Side-chain swaps in a nanobody against 8-oxo-dGTP diphosphatase

Target, a bacterial 8-oxo-dGTP diphosphatase: MTGTTIKAPLAVCAAVIEKEGKVLLTQRPHGKQQGGFWEFPGGKIDPGESPHQSLKRELSEELAIEIEIDSLLETVYYHYDWGSVLIIAYLCRWTAGELAHIEVADHAWATPEQFSGYHILPADQPILDRLRSRYSEKSTKMNRKREKEMSQSTS

Starting nanobody, numbered sequentially along the chain: QVQLQESGGGVVGPGGSLRLACAFSGRTSDDLLMAWFRQTPGEERDFVAAILLAFGSTSYGDFVEGRFTITRDNAKNTVNLQMNFLKPEDTADYYCAAISVDPLGPVYLYWGQGTQVTVSS

Predicted complex (target, then binder):
């Protein structure tokens, strides 16, 4: 029985903040690497931080808001020519603060149908796909419920 | 802590198949991402496949090209890597890994000892 524990040096956390059927996207500052692209807010986990601590720090630094993590949504291994990144995406709630553009160029609240209108980082695409599937599953369950109700009422 | 044990490596001809298994024990949590990496001498480890235990969602490295499948055995604490249509360039040491994604704890990456896969004509 063997195992080696090492710290994960390139872990990145992303906050998926849901509000009234929309999720928060932020735009990377112009003049930075991949400037102008849209992404889920977050960043690299600092040494000694948990994902919760990292996201609370990053959202305060970028947007001046407070959040809480509700659950794990998705993970992404994304391969760049220089290496791979582990992105850990959490569903989060906005709990306090007034959104300000501190370390972002802009923000938007988007539904899954609106994602194609944003130039989103390729590394975040699996998170978008997970959200599309999540919302499609909700819609499918609602349609089955309606079909059952219609069937029962005509019988 | 998580303990990992790989098995199923061996020698196979081109186009052949192998099934790797990784038994994991210790902390039992749905907050684990289980993964396979591979390494040839003198190279960094390459990502092969991962499965998120909480949802069963999977991802694969680009070189896999649909040839490998990662699955979880629900009756056991085991993840498997089914490798089909093997090529000589798939020759490597294959490592099981577990990544803790608990939002309240540090992110750790645990490694197994590895199992050798050799694809030769």

All structures and effects described here come from comparing computer predictions, and none is measured.

1. The starting nanobody is the first template, the running best on which each design is built. The first design is S57→H + P106→I. S57 in CDR2 hydrogen-bonds to target E74, and P106 in CDR3 grazes target E49. Computed binding goes down sharply, and the nanobody has no reliable placement on the target. Histidine may fit poorly beside target E74, or losing proline may loosen CDR3, but the two effects cannot be separated.

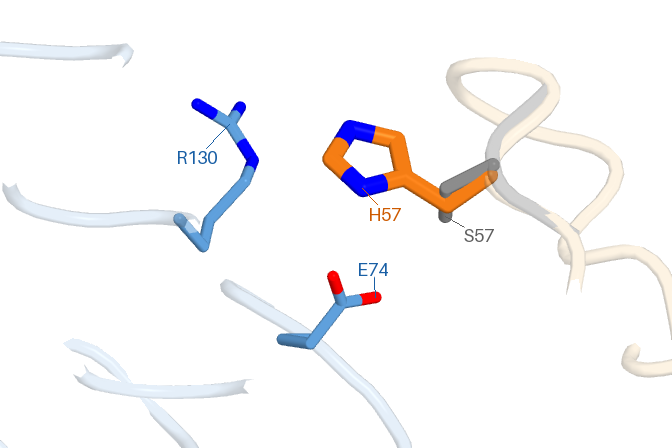
S57→H laid onto the template's pose near target E74 and R130, with the old side chain gray, the new one orange and target residues blue. In every panel, a dashed line is a polar contact in that particular model; the text goes by what most predictions agree on, which may be fewer bonds.

2. V107→N + Y108→L changes neighbors in CDR3. V107 lightly touches target I45, P51 and I88, while Y108 has no consistent partner. The result is a steep fall in computed binding, with no dependable pose. A polar amide plausibly suits that nonpolar patch less well than valine, although Y108→L may also contribute.

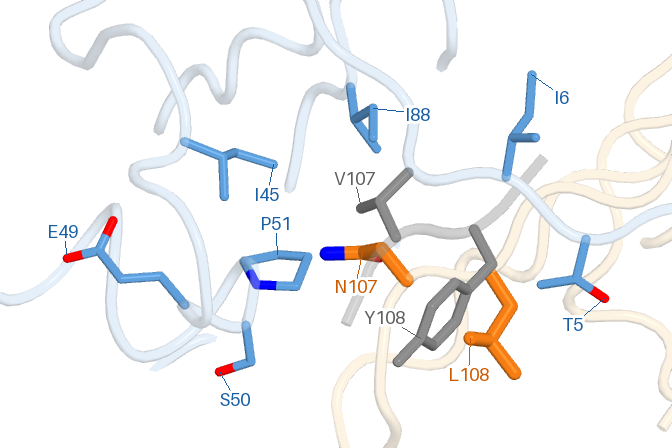
V107→N + Y108→L laid onto the template's pose, with target residues including I6, I45, P51 and I88.

3. In L52→F + I99→P, the CDR2 leucine rests against target L72, E74 and T75, and the CDR3 isoleucine against target Y77. Computed binding drops far below the template's, and the complex cannot be modelled with confidence. Phenylalanine could crowd the target strand, while proline removes a backbone NH and could distort the base of CDR3.

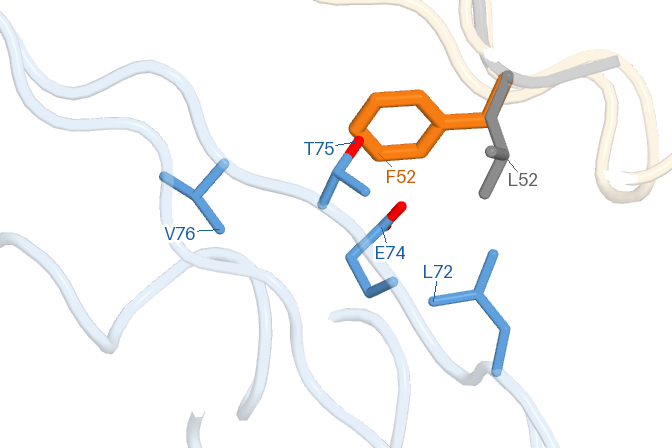
L52→F laid onto the template's pose beside target L72, E74, T75 and V76.

4. D102→Y replaces a CDR3 aspartate that only brushes target P51 and Y90. This one swap sends computed binding down heavily and leaves the pose uncertain. Such faint contacts do not explain the loss. Its neighbors V101 and P103 both make backbone hydrogen bonds to the target, so the small acidic side chain may help shape the turn that presents them.

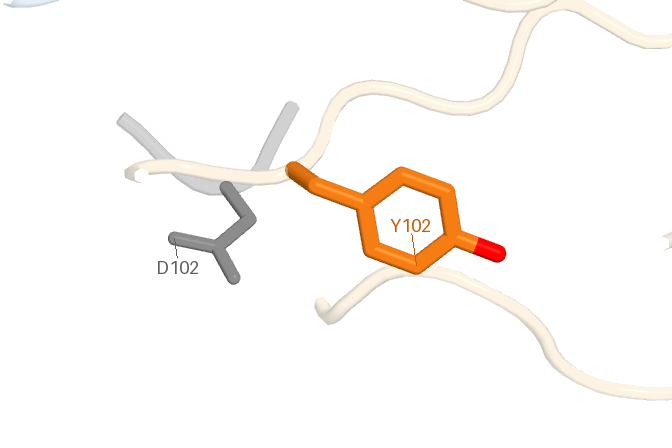
D102→Y, with no target residue close enough to draw.

5. Y108→N alters a CDR3 residue with no lasting hold on the target. Computed binding goes up, and this design becomes the template. N108 has no partner either, but the pose shifts, bringing binder I99 against target L86 and binder V107 against target I88. The benefit is probably indirect, with a small polar side chain letting the loop settle differently.

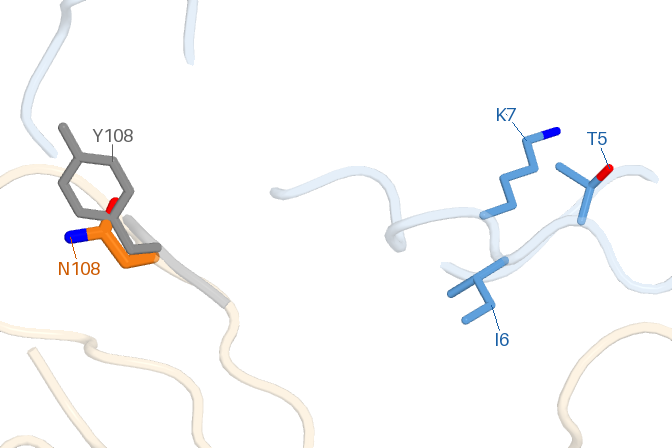
Y108→N near target T5, I6 and K7.

6. L104→N exchanges a CDR3 leucine that lies against target H52. Computed binding is essentially unchanged, so the template stays. N104 hydrogen-bonds to the same histidine, and the polar contact appears to be an even trade for the nonpolar one.

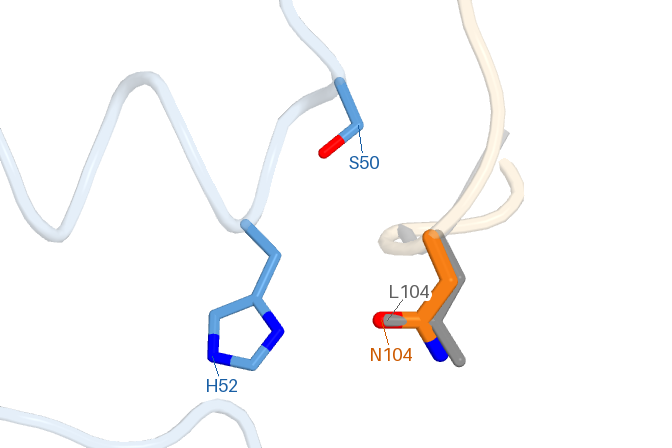
L104→N beside target S50 and H52.

7. Next is G105→V + L109→V, both in CDR3. G105 skims target S50 and P51, and L109 leans on target A8. The pair raises computed binding and is carried forward. V105 remains a glancing contact, and V109 has no regular partner. Binder L33 now meets target L86, binder E44 meets target K7 and binder P106 meets target E49, while V107 eases away from target I88. The branched valines may restrict the loop usefully, but neither can be credited alone.

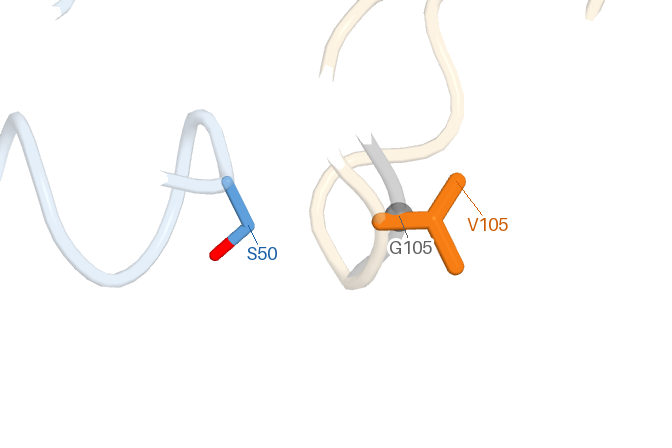
G105→V next to target S50.

8. A54→L + N108→T changes a CDR2 and a CDR3 residue, neither in sustained contact with the target. Computed binding goes up, making this the new template. L54 reaches target L72, whereas T108 still has no partner. Binder S59 lies against target Y77 and hydrogen-bonds to its backbone, V109 gains target P9, and I99 loosens from target L86. Either the added nonpolar contact or a change in loop shape could be responsible.

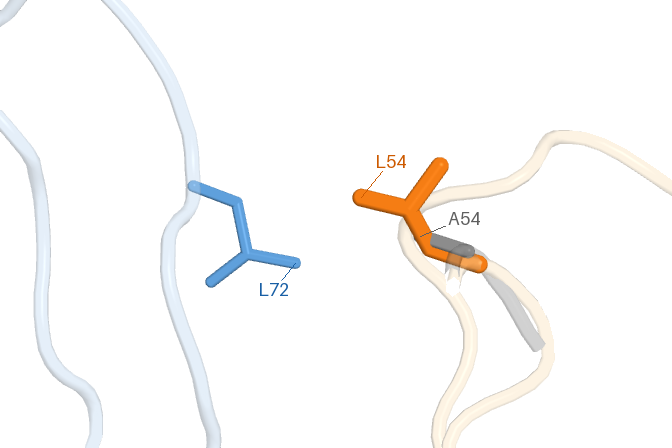
A54→L beside target L72.

9. L104→N is tried on the new template, where L104 still sits against target H52. Computed binding holds level, and leucine is kept. This time N104 only brushes target S50 and H52, which suggests that close side-chain contact here matters little.

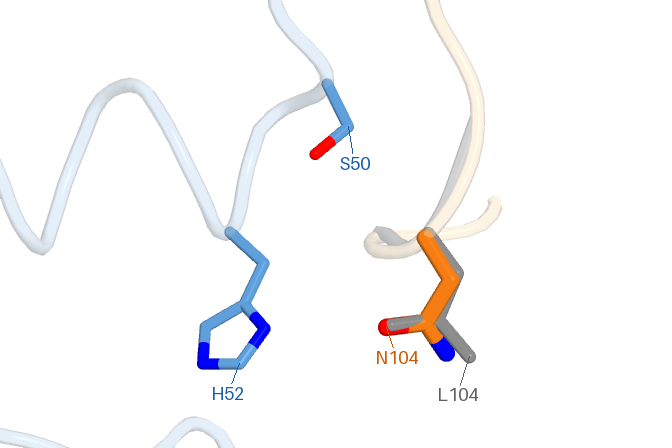
L104→N with target S50 and H52.

10. L32→F enlarges a CDR1 residue that does not engage the target. There is no real change in computed binding, and the swap is not kept. F32 finds no partner either, so its ring apparently adds nothing to the interface.

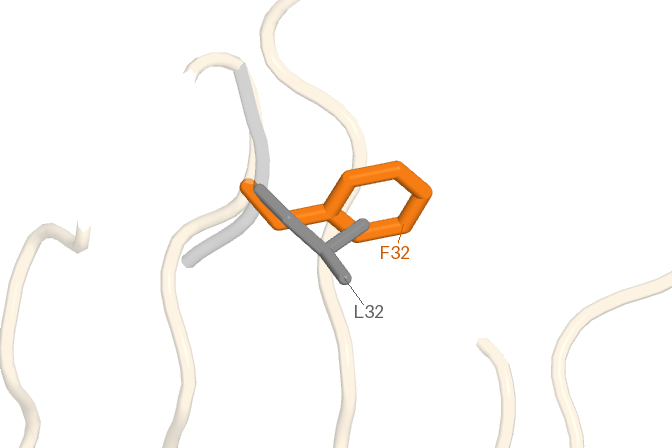
L32→F, with no target residue within drawing range.

11. I99→Q + V105→Y replaces CDR3 residues with slight contacts, I99 to target L86 and V105 to target S50 and P51. Computed binding falls steeply. Q99 grazes target Y77 and L86, and Y105 touches no more than valine did. Binder L33 and A50 gain target Y77, and V107 gains target P51. However, binder L52 loses target E74, L54 loses target L72, and S59 loses its hydrogen bond. A polar residue at 99 or a bulky one at 105 may unseat CDR2 from a distance.

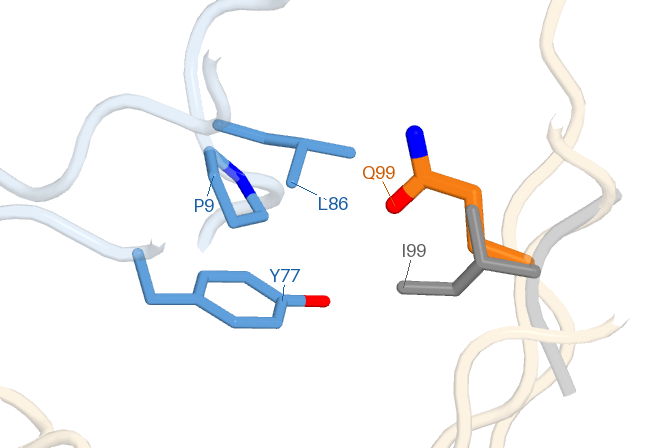
I99→Q near target P9, Y77 and L86.

12. In L104→N + V107→I, the leucine contacts target H52 and the valine just reaches target I45, P51 and I88. Computed binding stays about where it was, as does the template. I107 sits more firmly on all of that patch, N104 skims target S50 and H52, and V109 leaves target P9. Since L104→N alone is neutral, isoleucine seems to be tolerated at 107 without any net benefit.

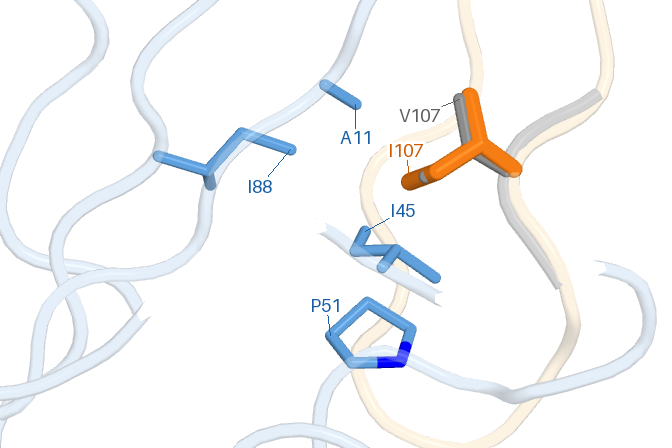
V107→I among target A11, I45, P51 and I88.

13. S29→T adds a methyl group to a CDR1 residue with no persistent target contact. Computed binding hardly moves, and serine is retained. T29 also makes no contact, consistent with a position outside the interface. Binder S59 rests less closely on target Y77, at no evident cost.

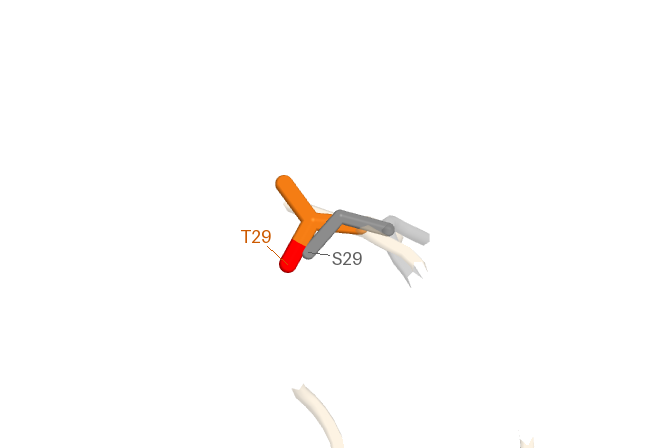
S29→T, with no target residue near enough to show.

14. V105→T + V109→L alters one valine that grazes target S50 and P51 and another that contacts target P9. Computed binding goes down. T105 keeps the light contacts, but L109 has no stable partner, and S59 comes away from target Y77. Binder I99 and V107 gain target L86 and P51, respectively. The loop may prefer the shorter side chain at 109, the nonpolar one at 105, or both.

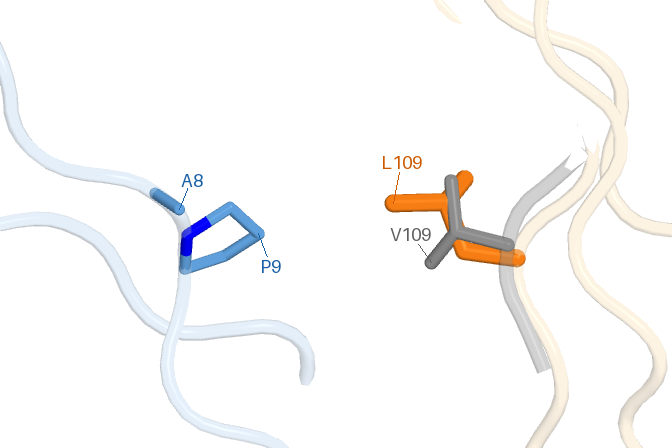
V109→L near target A8 and P9.

15. L33→I reshapes a CDR1 side chain resting on target L86. Computed binding is comparable to the template's, and the swap is set aside. I33 keeps that contact and also reaches target T75, so either aliphatic shape seems to serve.

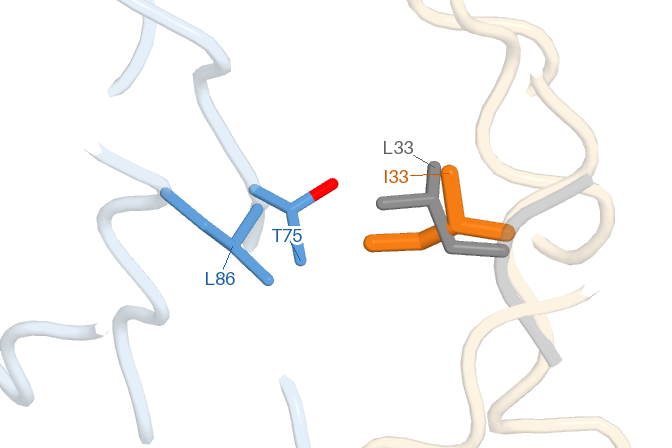
L33→I beside target T75 and L86.

16. F55→L + L104→K replaces a CDR2 ring lying against target L73 and R130 and the leucine beside target H52. This lowers computed binding. L55 keeps only target L73, and K104 merely skims target S50. Binder S59 loses target Y77 and V109 loses target P9, while I99 gains target L86. Asparagine at 104 also weakens the histidine contact without penalty, so likelier causes are the missing ring against the arginine or the lysine's charge and length.

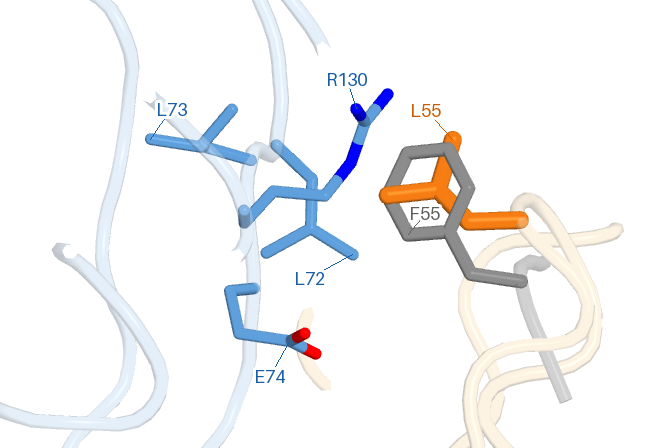
F55→L near target L72, L73, E74 and R130.

17. L54→A restores the starting residue in place of a leucine that touches target L72. Computed binding is little affected, and the template keeps L54. The contact with target L72 disappears, as do those between binder S59 and target Y77, so these appear dispensable. The comparison suggests that N108→T supplies more of the gain in design 8 than A54→L does.

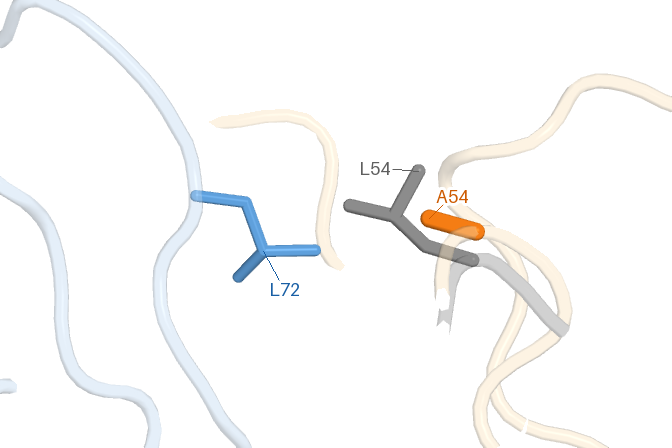
L54→A beside target L72.

18. L52→H + S57→K changes the CDR2 leucine that spans target L72, E74 and T75 and the serine hydrogen-bonded to target E74. Computed binding goes down by a wide margin. K57 forms a salt bridge with target E74, but the binder's new histidine keeps only target L72. Binder L54 loses target L72, and F55 loses target L73 and R130, although I99, P106 and V107 gain target L86, G48 and P51, respectively. The larger polar residues probably disturb the fit of CDR2 by more than a salt bridge can repay.

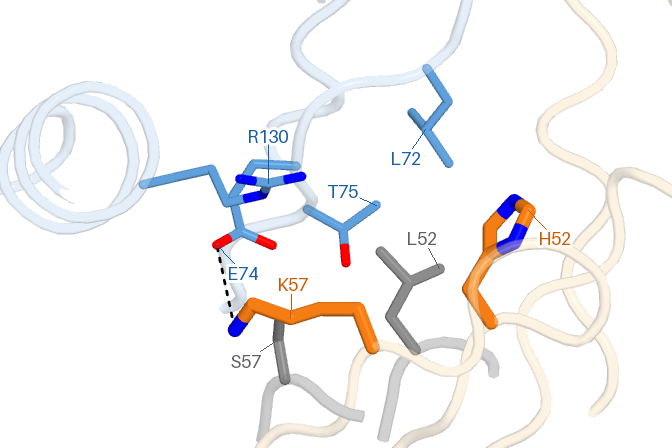
L52→H + S57→K with target L72, E74, T75 and R130.

The best overall is design 8, which carries A54→L + G105→V + Y108→T + L109→V relative to the start. Its computed binding is far higher than the starting nanobody's, and its interface is predicted with confidence.

Final sequence: QVQLQESGGGVVGPGGSLRLACAFSGRTSDDLLMAWFRQTPGEERDFVAAILLLFGSTSYGDFVEGRFTITRDNAKNTVNLQMNFLKPEDTADYYCAAISVDPLVPVTVYWGQGTQVTVSS

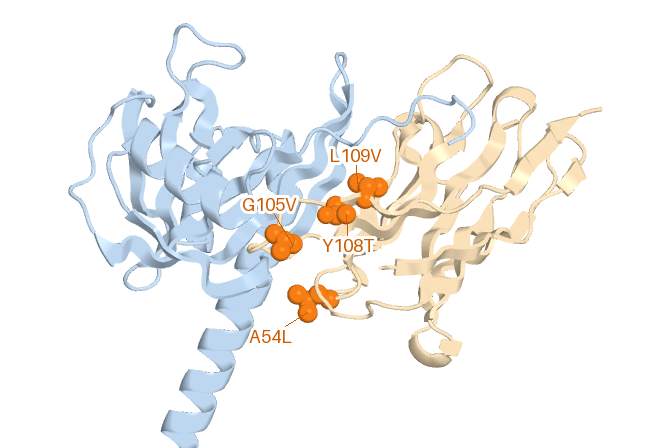
The final complex, with the target pale blue, the binder pale orange and side chains that differ from the start as orange spheres.

The predictions favor a binder that covers the target's strands with mostly nonpolar side chains and anchors CDR3 through its backbone. Binder V101 contacts target L72 and I88 and hydrogen-bonds through the backbone to target Y90. P103 lies against target I69 and Y90, with backbone hydrogen bonds to target S50 and H52. Framework F37 and F47 meet target Y77, D62 meets target H79, and W111 meets target I6. These binder positions are never varied, so their importance is inferred from contacts alone.

In CDR2, the models favor leucine at 52 along target L72, E74 and T75, an aromatic ring at 55 against target L73 and R130, and a small hydrogen-bonding residue at 57 for target E74. In CDR3 they favor aspartate at 102, aliphatic residues at 99 and 107, proline at 106, valines at 105 and 109, and a small polar residue at 108, where the effect seems indirect. Positions 29, 32, 33, 54 and 104 each tolerate an alternative.

The clearest swap to avoid is D102→Y. Predicted binding also suffers with larger residues at 52 and 57, proline or glutamine at 99, lysine at 104, tyrosine at 105 and asparagine at 107, although each of these is tested only alongside another swap.